A tryptophan sits in a loop near the end of the target chain, just after a cluster of aspartates, putting a broad aromatic ring beside a patch of negative charge. It belongs to a barstar (barnase inhibitor) domain-containing protein from Sphingomonadales, and the design facing it is an 87-residue minibinder.

Target sequence: MHTLKLDGSCWSSKEDFYDALAATLGSFSGHGRNADAFLETMVYYLHLNTIQPPYVVVVEDAPKALLPFLHDFASWVAEARQDRIDDPDWGEDIEVAVRVE

Starting binder: SPLERVSPATRRALKELRREIKRQPPSSGPPRVVEEKRARSAEELKAVVRRAIREELAKGRNVVVLVPMSEDGKTLSVVIAVQPAPQ

This is the structural model for those sequences.
């Protein structure tokens, strides 16, 4: 289990979060800056990121203005993980999560 | 603010395409990103990707990933990566 800490104290936008996430996961250079792109590479096409499950991304000290989005993103990761579990073509659980502290 | 999630219809299309990609014969070697494809609807996305699957198979390759790049409210772009198909 890898714990991947992101310091959100200097972020001013969602793009700063996505940049930090891509850097910590070692995402490929063409990776999109949107939630669905990360859901695809964190849950399905795992080999497009250097860091492989199991891991949890822990977001620390994010600005208050970003917290609703960060909680939504964490929920979307959990939903995608559950969708993979429920999909007979994929079957195997992938231990990935995002926590907002 | 930027588009965070593609439409529900597009998410369903991506799910269908993931299954089609997974059902291709097994390939070996690392995938290679070859291009970005564009689509303006879930139906166009399916058509564009299915055409890419046919075209890459004719070149001896499988399409193996779809990663959304962007959506501007009208257009979805996806990254396509390929691997050699089994002979």
């Amino acid at each position: 289990m890898h714990t991947l800490k992101l310091d959100g104290s200097c972020w001013s936008s969602k793009e700063d979060f996505y940049d930090a996430l891509a850097a910590t996961l070692g995402s490929f250079s063409g990776h999109g800056r949107n939630a669905d792109a990360f859901l695809e590479t964190m849950v399905y096409y795992l080999h497009l990121n250097t860091i492989q499950p199991p891991y949890v991304v822990v977001v620390e000290d994010a600005p208050k203005a970003l917290l609703p989005f960060l909680h939504d993103f964490a929920s979307w990761v959990a939903e995608a993980r559950q969708d993979r579990i429920d999909d007979p073509d994929w079957g195997e659980d992938i231990e990935v999560a995002v926590r907002v502290e | 603010s930027p588009l965070e999630r593609v439409s529900p219809a597009t998410r369903r299309a991506l799910k269908e395409l993931r299954r089609e990609i997974k059902r291709q014969p097994p390939s070996s070697g690392p995938p290679r990103v070859v291009e970005e494809k564009r689509a303006r609807s879930a139906e166009e996305l399916k058509a564009v990707v299915r055409r890419a699957i046919r075209e890459e198979l004719a070149k001896g390759r499988n399409v193996v990933v779809l990663v959304p790049m962007s959506e501007d409210g009208k257009t979805l772009s996806v990254v396509i990566a390929v691997q050699p198909a089994p002979q």

The structures and binding effects described here may be plausible, but all are predictions rather than measurements. Each candidate adds mutations to the template, the best binder so far, and is judged against it.

## Candidate 1: V6L, L66R and P68E

The predicted effect of V6L, L66R and P68E on binding is severely detrimental. In the template, loop residue V6 rests against the target's D36 and forms a backbone hydrogen bond to it, while L66 and P68 in strand 2 only graze the target. The mutant has no reliable docking arrangement. A glutamate at position 68 could repel nearby D36, but the three mutations cannot be separated.

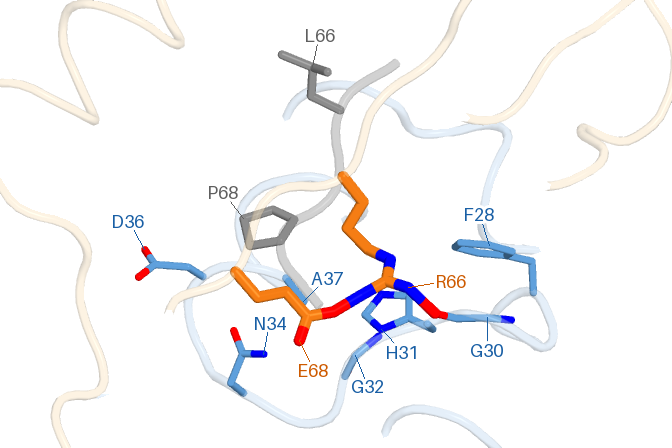
L66R and P68E near target residues F28, H31, N34 and D36, with old side chains in gray, new ones in orange and the target's residues in blue. Here and below, any dashes link polar atoms that lie close in one sampled model; the description keeps to bonds found in a majority of the models.

## Candidate 2: R18F and V65Y

With the template as the baseline, R18F and V65Y lower predicted affinity. The binder's R18, in helix 1, forms a salt bridge with the target's E40 and lies against its Y44, Y45 and W90. Phenylalanine keeps the tyrosine contacts but loses E40 and W90. In strand 2, Y65 reaches beyond the target's L48 to F28, H31 and T41, yet this wider packing does not rescue the pair.

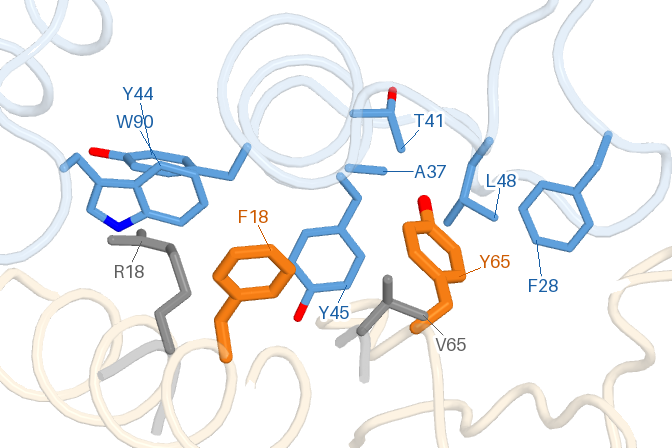
V65Y and R18F with target residues F28, T41, Y44, Y45, L48 and W90.

## Candidate 3: R18M and V33N

Together, R18M and V33N greatly weaken modelled binding. Methionine retains much of arginine's flexible reach but has no charge to pair with the target's E40. Asparagine puts a polar group in strand 1, where valine brushed the target's F28. Either could hurt, and there is no dependable structure of the complex to inspect.

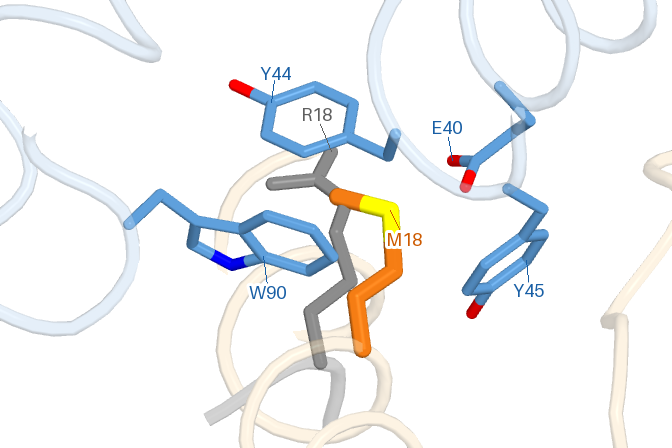
R18M beside the target's E40, Y44, Y45 and W90.

## Candidate 4: R5K and L66A

With R5K and L66A, the binder's predicted hold on the target loosens. R5, in the binder's opening loop, forms a salt bridge with the target's D36 and nestles against its L39 and W76. Lysine still touches D36 and W76, but loses the bridge and L39, which hints that positive charge alone is not enough. The smaller A66 also gives up a faint contact with the target's E40, and the binder's R19 loses its bridge to D87.

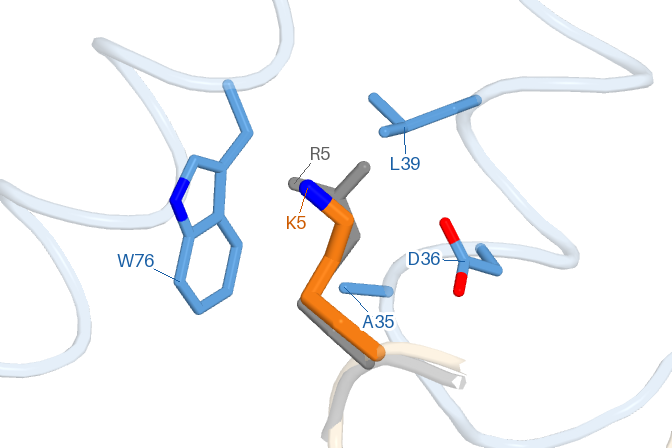
R5K among target residues A35, D36, L39 and W76.

## Candidate 5: R18N

With R18N introduced, computed affinity falls. Asparagine hydrogen-bonds to the target's E40 and Y45 and still leans on Y45, but the salt bridge and the contacts with Y44 and W90 disappear. Because this mutation comes alone, the cost traces to position 18. A short, neutral amide seems a poor substitute for a long, charged side chain here.

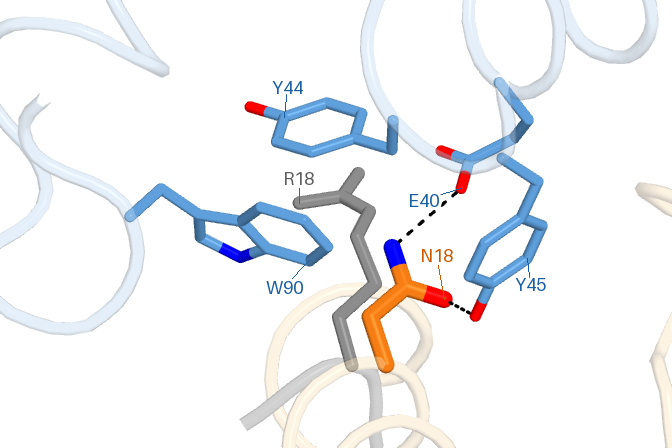
R18N with the target's E40, Y44, Y45 and W90.

## Candidate 6: E4Y and R18V

The expected effect of E4Y and R18V is strongly unfavorable. In the template, loop residue E4 forms a salt bridge with the target's K14, hydrogen-bonds to its Y18 and touches its F69 and W76. Tyrosine cannot make that bridge, and valine cannot replace the one between the binder's R18 and the target's E40. Losing both may explain why no convincing complex emerges.

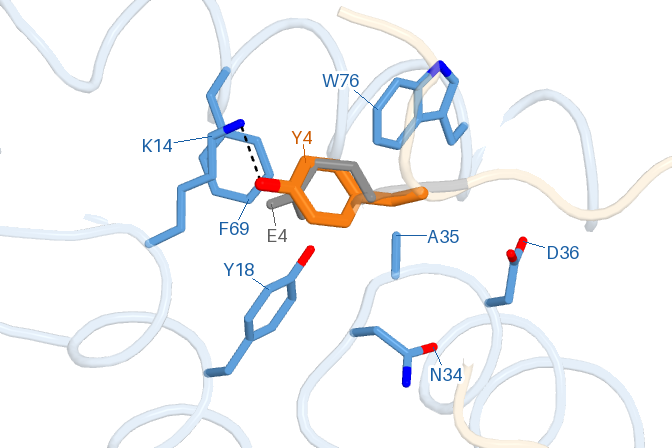
E4Y near target residues K14, Y18, F69 and W76.

## Candidate 7: E4N and V65P

E4N and V65P improve predicted binding. N4 replaces the salt bridge to the target's K14 with a hydrogen bond and stays against W76. In strand 2, P65 gives up valine's contact with the target's L48 and only skims Y45. These sparser contacts do not explain the gain. Both mutations go into the new template.

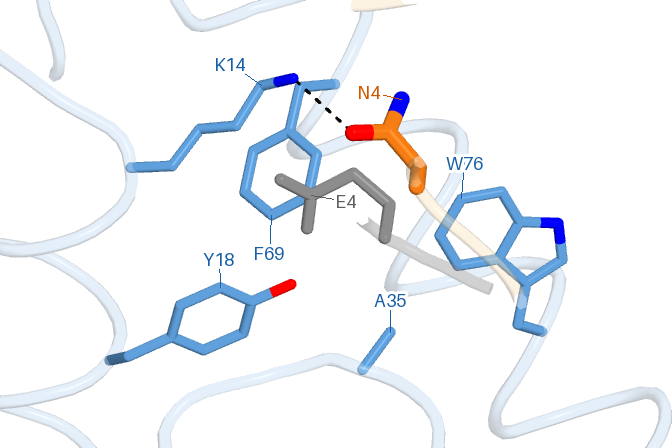
E4N with the target's K14, Y18, F69 and W76.

## Candidate 8: A39V, N62T and P68G

Relative to the template, A39V, N62T and P68G raise computed affinity. Binder positions 39, in a loop, and 62, in strand 2, have no lasting target contact before or after, and G68 grazes the target's N34 much as proline did.

The differences appear elsewhere: the binder's L3, V33 and P65 settle against the target's W76, G30 and Y45, respectively, while N4 leaves W76 and R18 leaves Y45. The binder may be seated a little differently, though no single mutation can take the credit. All three are carried forward.

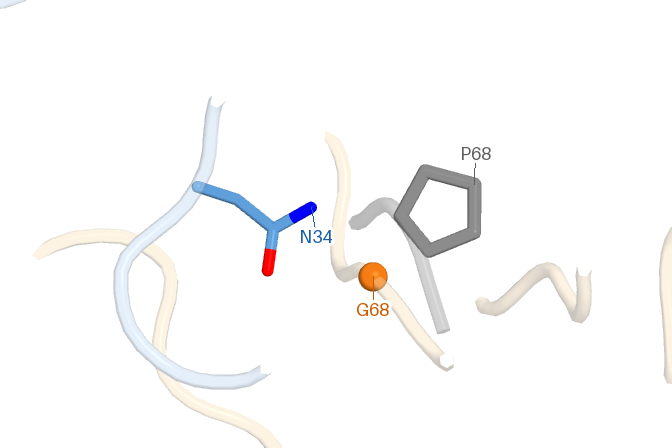
P68G beside the target's N34.

## Candidate 9: R5E and R18Q

With R5E and R18Q, the modelled hold loosens drastically, leaving no trustworthy bound arrangement. Both arginines pair with target acids in the template, R5 with D36 and R18 with E40. Glutamate would turn the first attraction into repulsion, and glutamine removes the charge needed for the second.

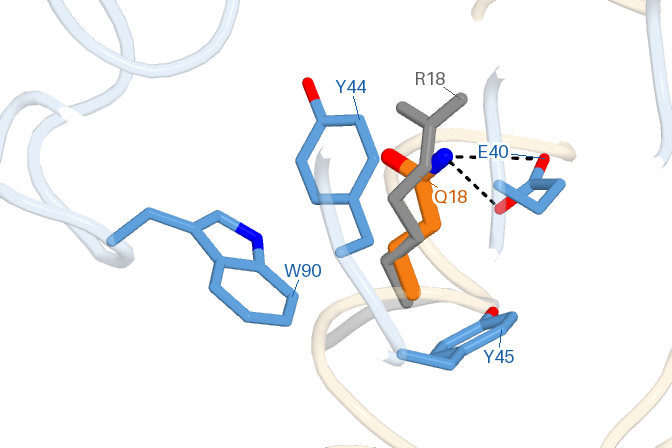
R18Q near target residues E40, Y44, Y45 and W90.

## Candidate 10: R5Q, R18K and A81R

Once R5Q, R18K and A81R are introduced, predicted affinity falls steeply, and the binder's placement becomes uncertain. Q5 has no charge to offer the target's D36. K18 stays positive but lacks arginine's flat guanidinium group, which suits both carboxylates and aromatic rings. In strand 3, R81 brings bulk and charge where alanine sat against the target's F28. Any of these could contribute.

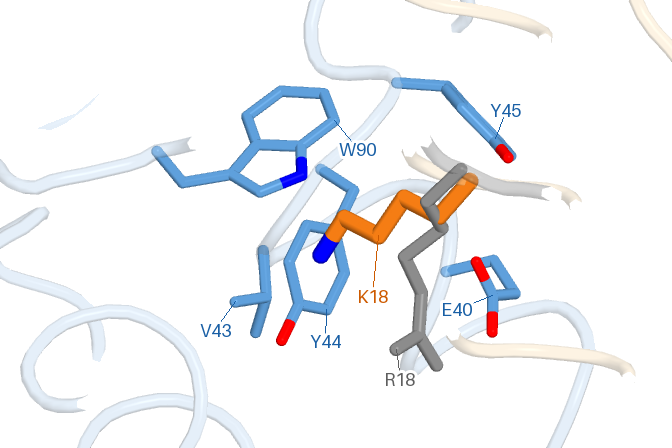
R18K, with the variant laid onto the earlier design's pose, beside the target's E40, Y44, Y45 and W90.

## Candidate 11: L3Q

The computed effect of L3Q on binding is favorable. In the opening loop, leucine rested on the target's W76, whereas glutamine has no persistent partner. Farther away, the binder's K22 trades a hydrogen bond to the backbone of the target's D89 for packing against that residue. A polar side chain may suit this end of the binder, but the contacts offer no clear explanation. L3Q joins the template.

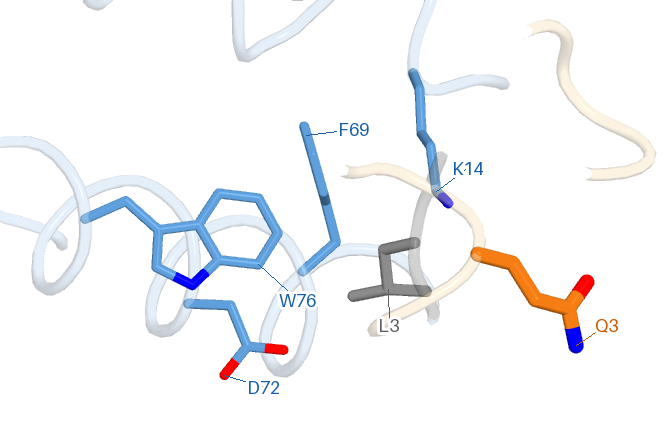
L3Q with target residues K14, F69, D72 and W76.

## Candidate 12: R18S

Compared with the template, R18S lowers expected affinity. Serine touches the target's W90 and hydrogen-bonds to it, but loses the E40 salt bridge and the Y44 contact. The binder's K15 picks up a hydrogen bond to Y44 and a salt bridge to the target's D87, which apparently cannot make up for the missing arginine.

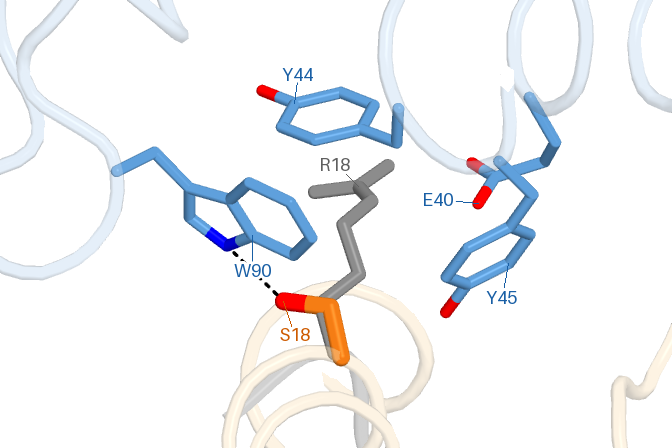
R18S beside the target's E40, Y44, Y45 and W90.

## Candidate 13: N4E, V6K and K22I

N4E, V6K and K22I weaken predicted binding. The restored E4 now lies near the target's like-charged E79, and the hydrogen bond to K14 is gone. K6 forms a salt bridge with the target's D36 in place of valine's backbone hydrogen bond, while the binder's R5 stops packing against D36 and W76. In helix 1, I22 keeps the target's W90 but loses D89. The rearranged opening loop is a plausible cause, though K22I may share the blame.

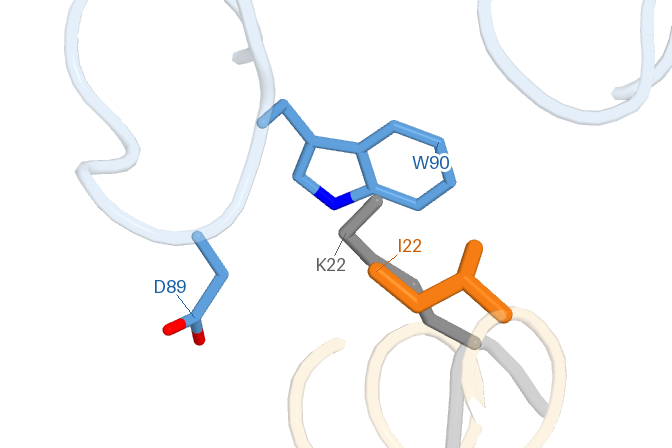
K22I with target residues D89 and W90.

## Candidate 14: S1T, N4M and R5K

With S1T, N4M and R5K, the computed hold loosens sharply. T1 brushes the target's K14 where serine brushed D72. Neither M4 nor K5 keeps a stable contact, so their former links to the target's K14, D36 and W76 vanish, and the binder's V6 also lets go of D36. Although Q3 moves against the target's A35 and W76, the loop appears to have lost its anchor.

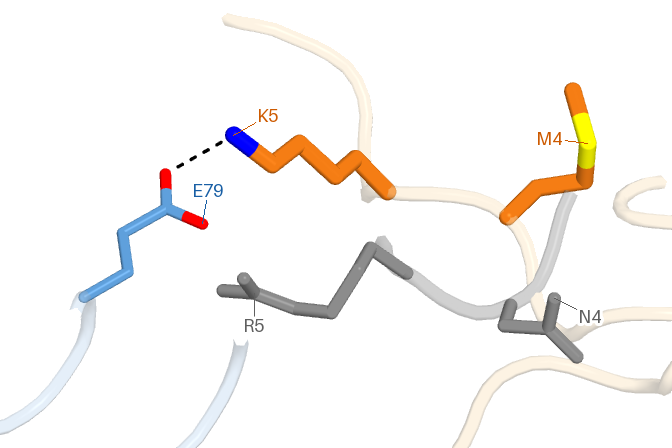
N4M and R5K near the target's E79, with the old binder laid onto the new pose.

## Candidate 15: P31W

With P31W introduced, predicted affinity holds roughly steady. Tryptophan in this loop contacts the target's F28 and L48, as proline did, and adds a hydrogen bond to the backbone of H47. Meanwhile, the binder's Q83 loses its own bond to H47, and P65 comes away from the target's Y45. Gains and losses may cancel, and the template keeps P31.

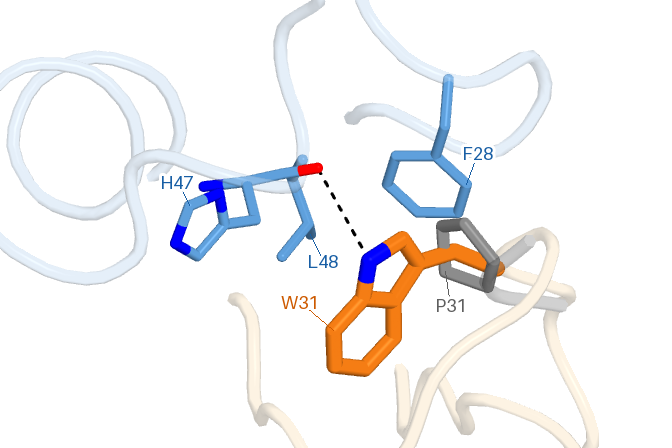
P31W among target residues F28, H47 and L48.

## Candidate 16: P65V

The modelled effect of P65V is essentially neutral. The restored valine meets the target's Y45 more lightly than proline did. The binder's L66 gains contact with the target's A37 and E40, while V33 loses G30. This hints that E4N mattered more in candidate 7, although the surrounding sequence has since changed. P65 stays.

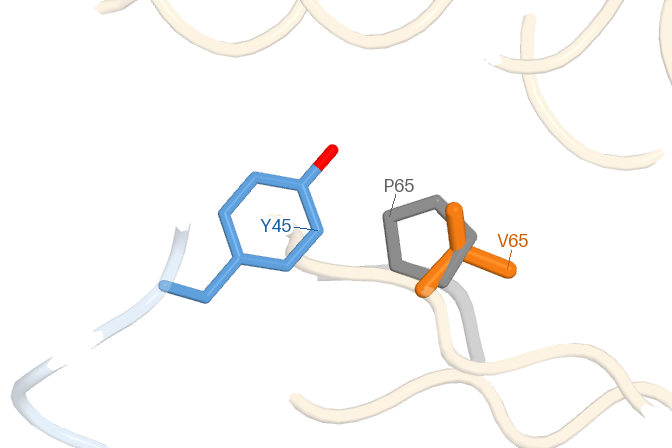
P65V beside the target's Y45.

## The resulting design

The best design is candidate 11, which carries L3Q, E4N, A39V, N62T, V65P and P68G. It is predicted to bind far better than the starting binder, and its interface is modelled with confidence.

Final binder: SPQNRVSPATRRALKELRREIKRQPPSSGPPRVVEEKRVRSAEELKAVVRRAIREELAKGRTVVPLVGMSEDGKTLSVVIAVQPAPQ

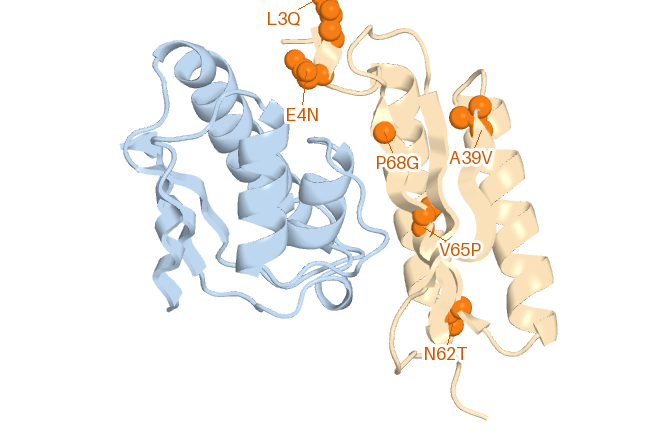
The whole final complex, with the target in pale blue, the binder in pale orange and side chains that differ from the start as orange spheres.

## What this target wants

Most clearly, the predictions favor arginine at binder position 18, where it pairs with the target's E40 and lies against Y44 and W90. Every candidate that replaces it fares worse, though only asparagine and serine are tested alone. Nearby, the binder's R19 and K22 offer long, positive side chains to the target's D89, and K22 also reaches W90.

In the opening loop, the predictions favor R5 against the target's D36 and W76, backed by V6 and its backbone hydrogen bond to D36. The evidence for both comes from combined mutations. Neutral amides suit positions 3 and 4, with N4 bonding to the target's K14.

The target's surface around F28, Y45 and L48 is covered by the binder's nonpolar I21, P31, V33, V64, P65, L66 and A81, while Q83 hydrogen-bonds to the target's H47. Tryptophan at 31 and valine at 65 are tolerated without predicted gain, and the favored design has a small glycine at 68. The changes to avoid are replacing R5 or R18, even with lysine, placing acids near the target's D36 or E79, and trading the arginine salt bridges for extra contacts elsewhere.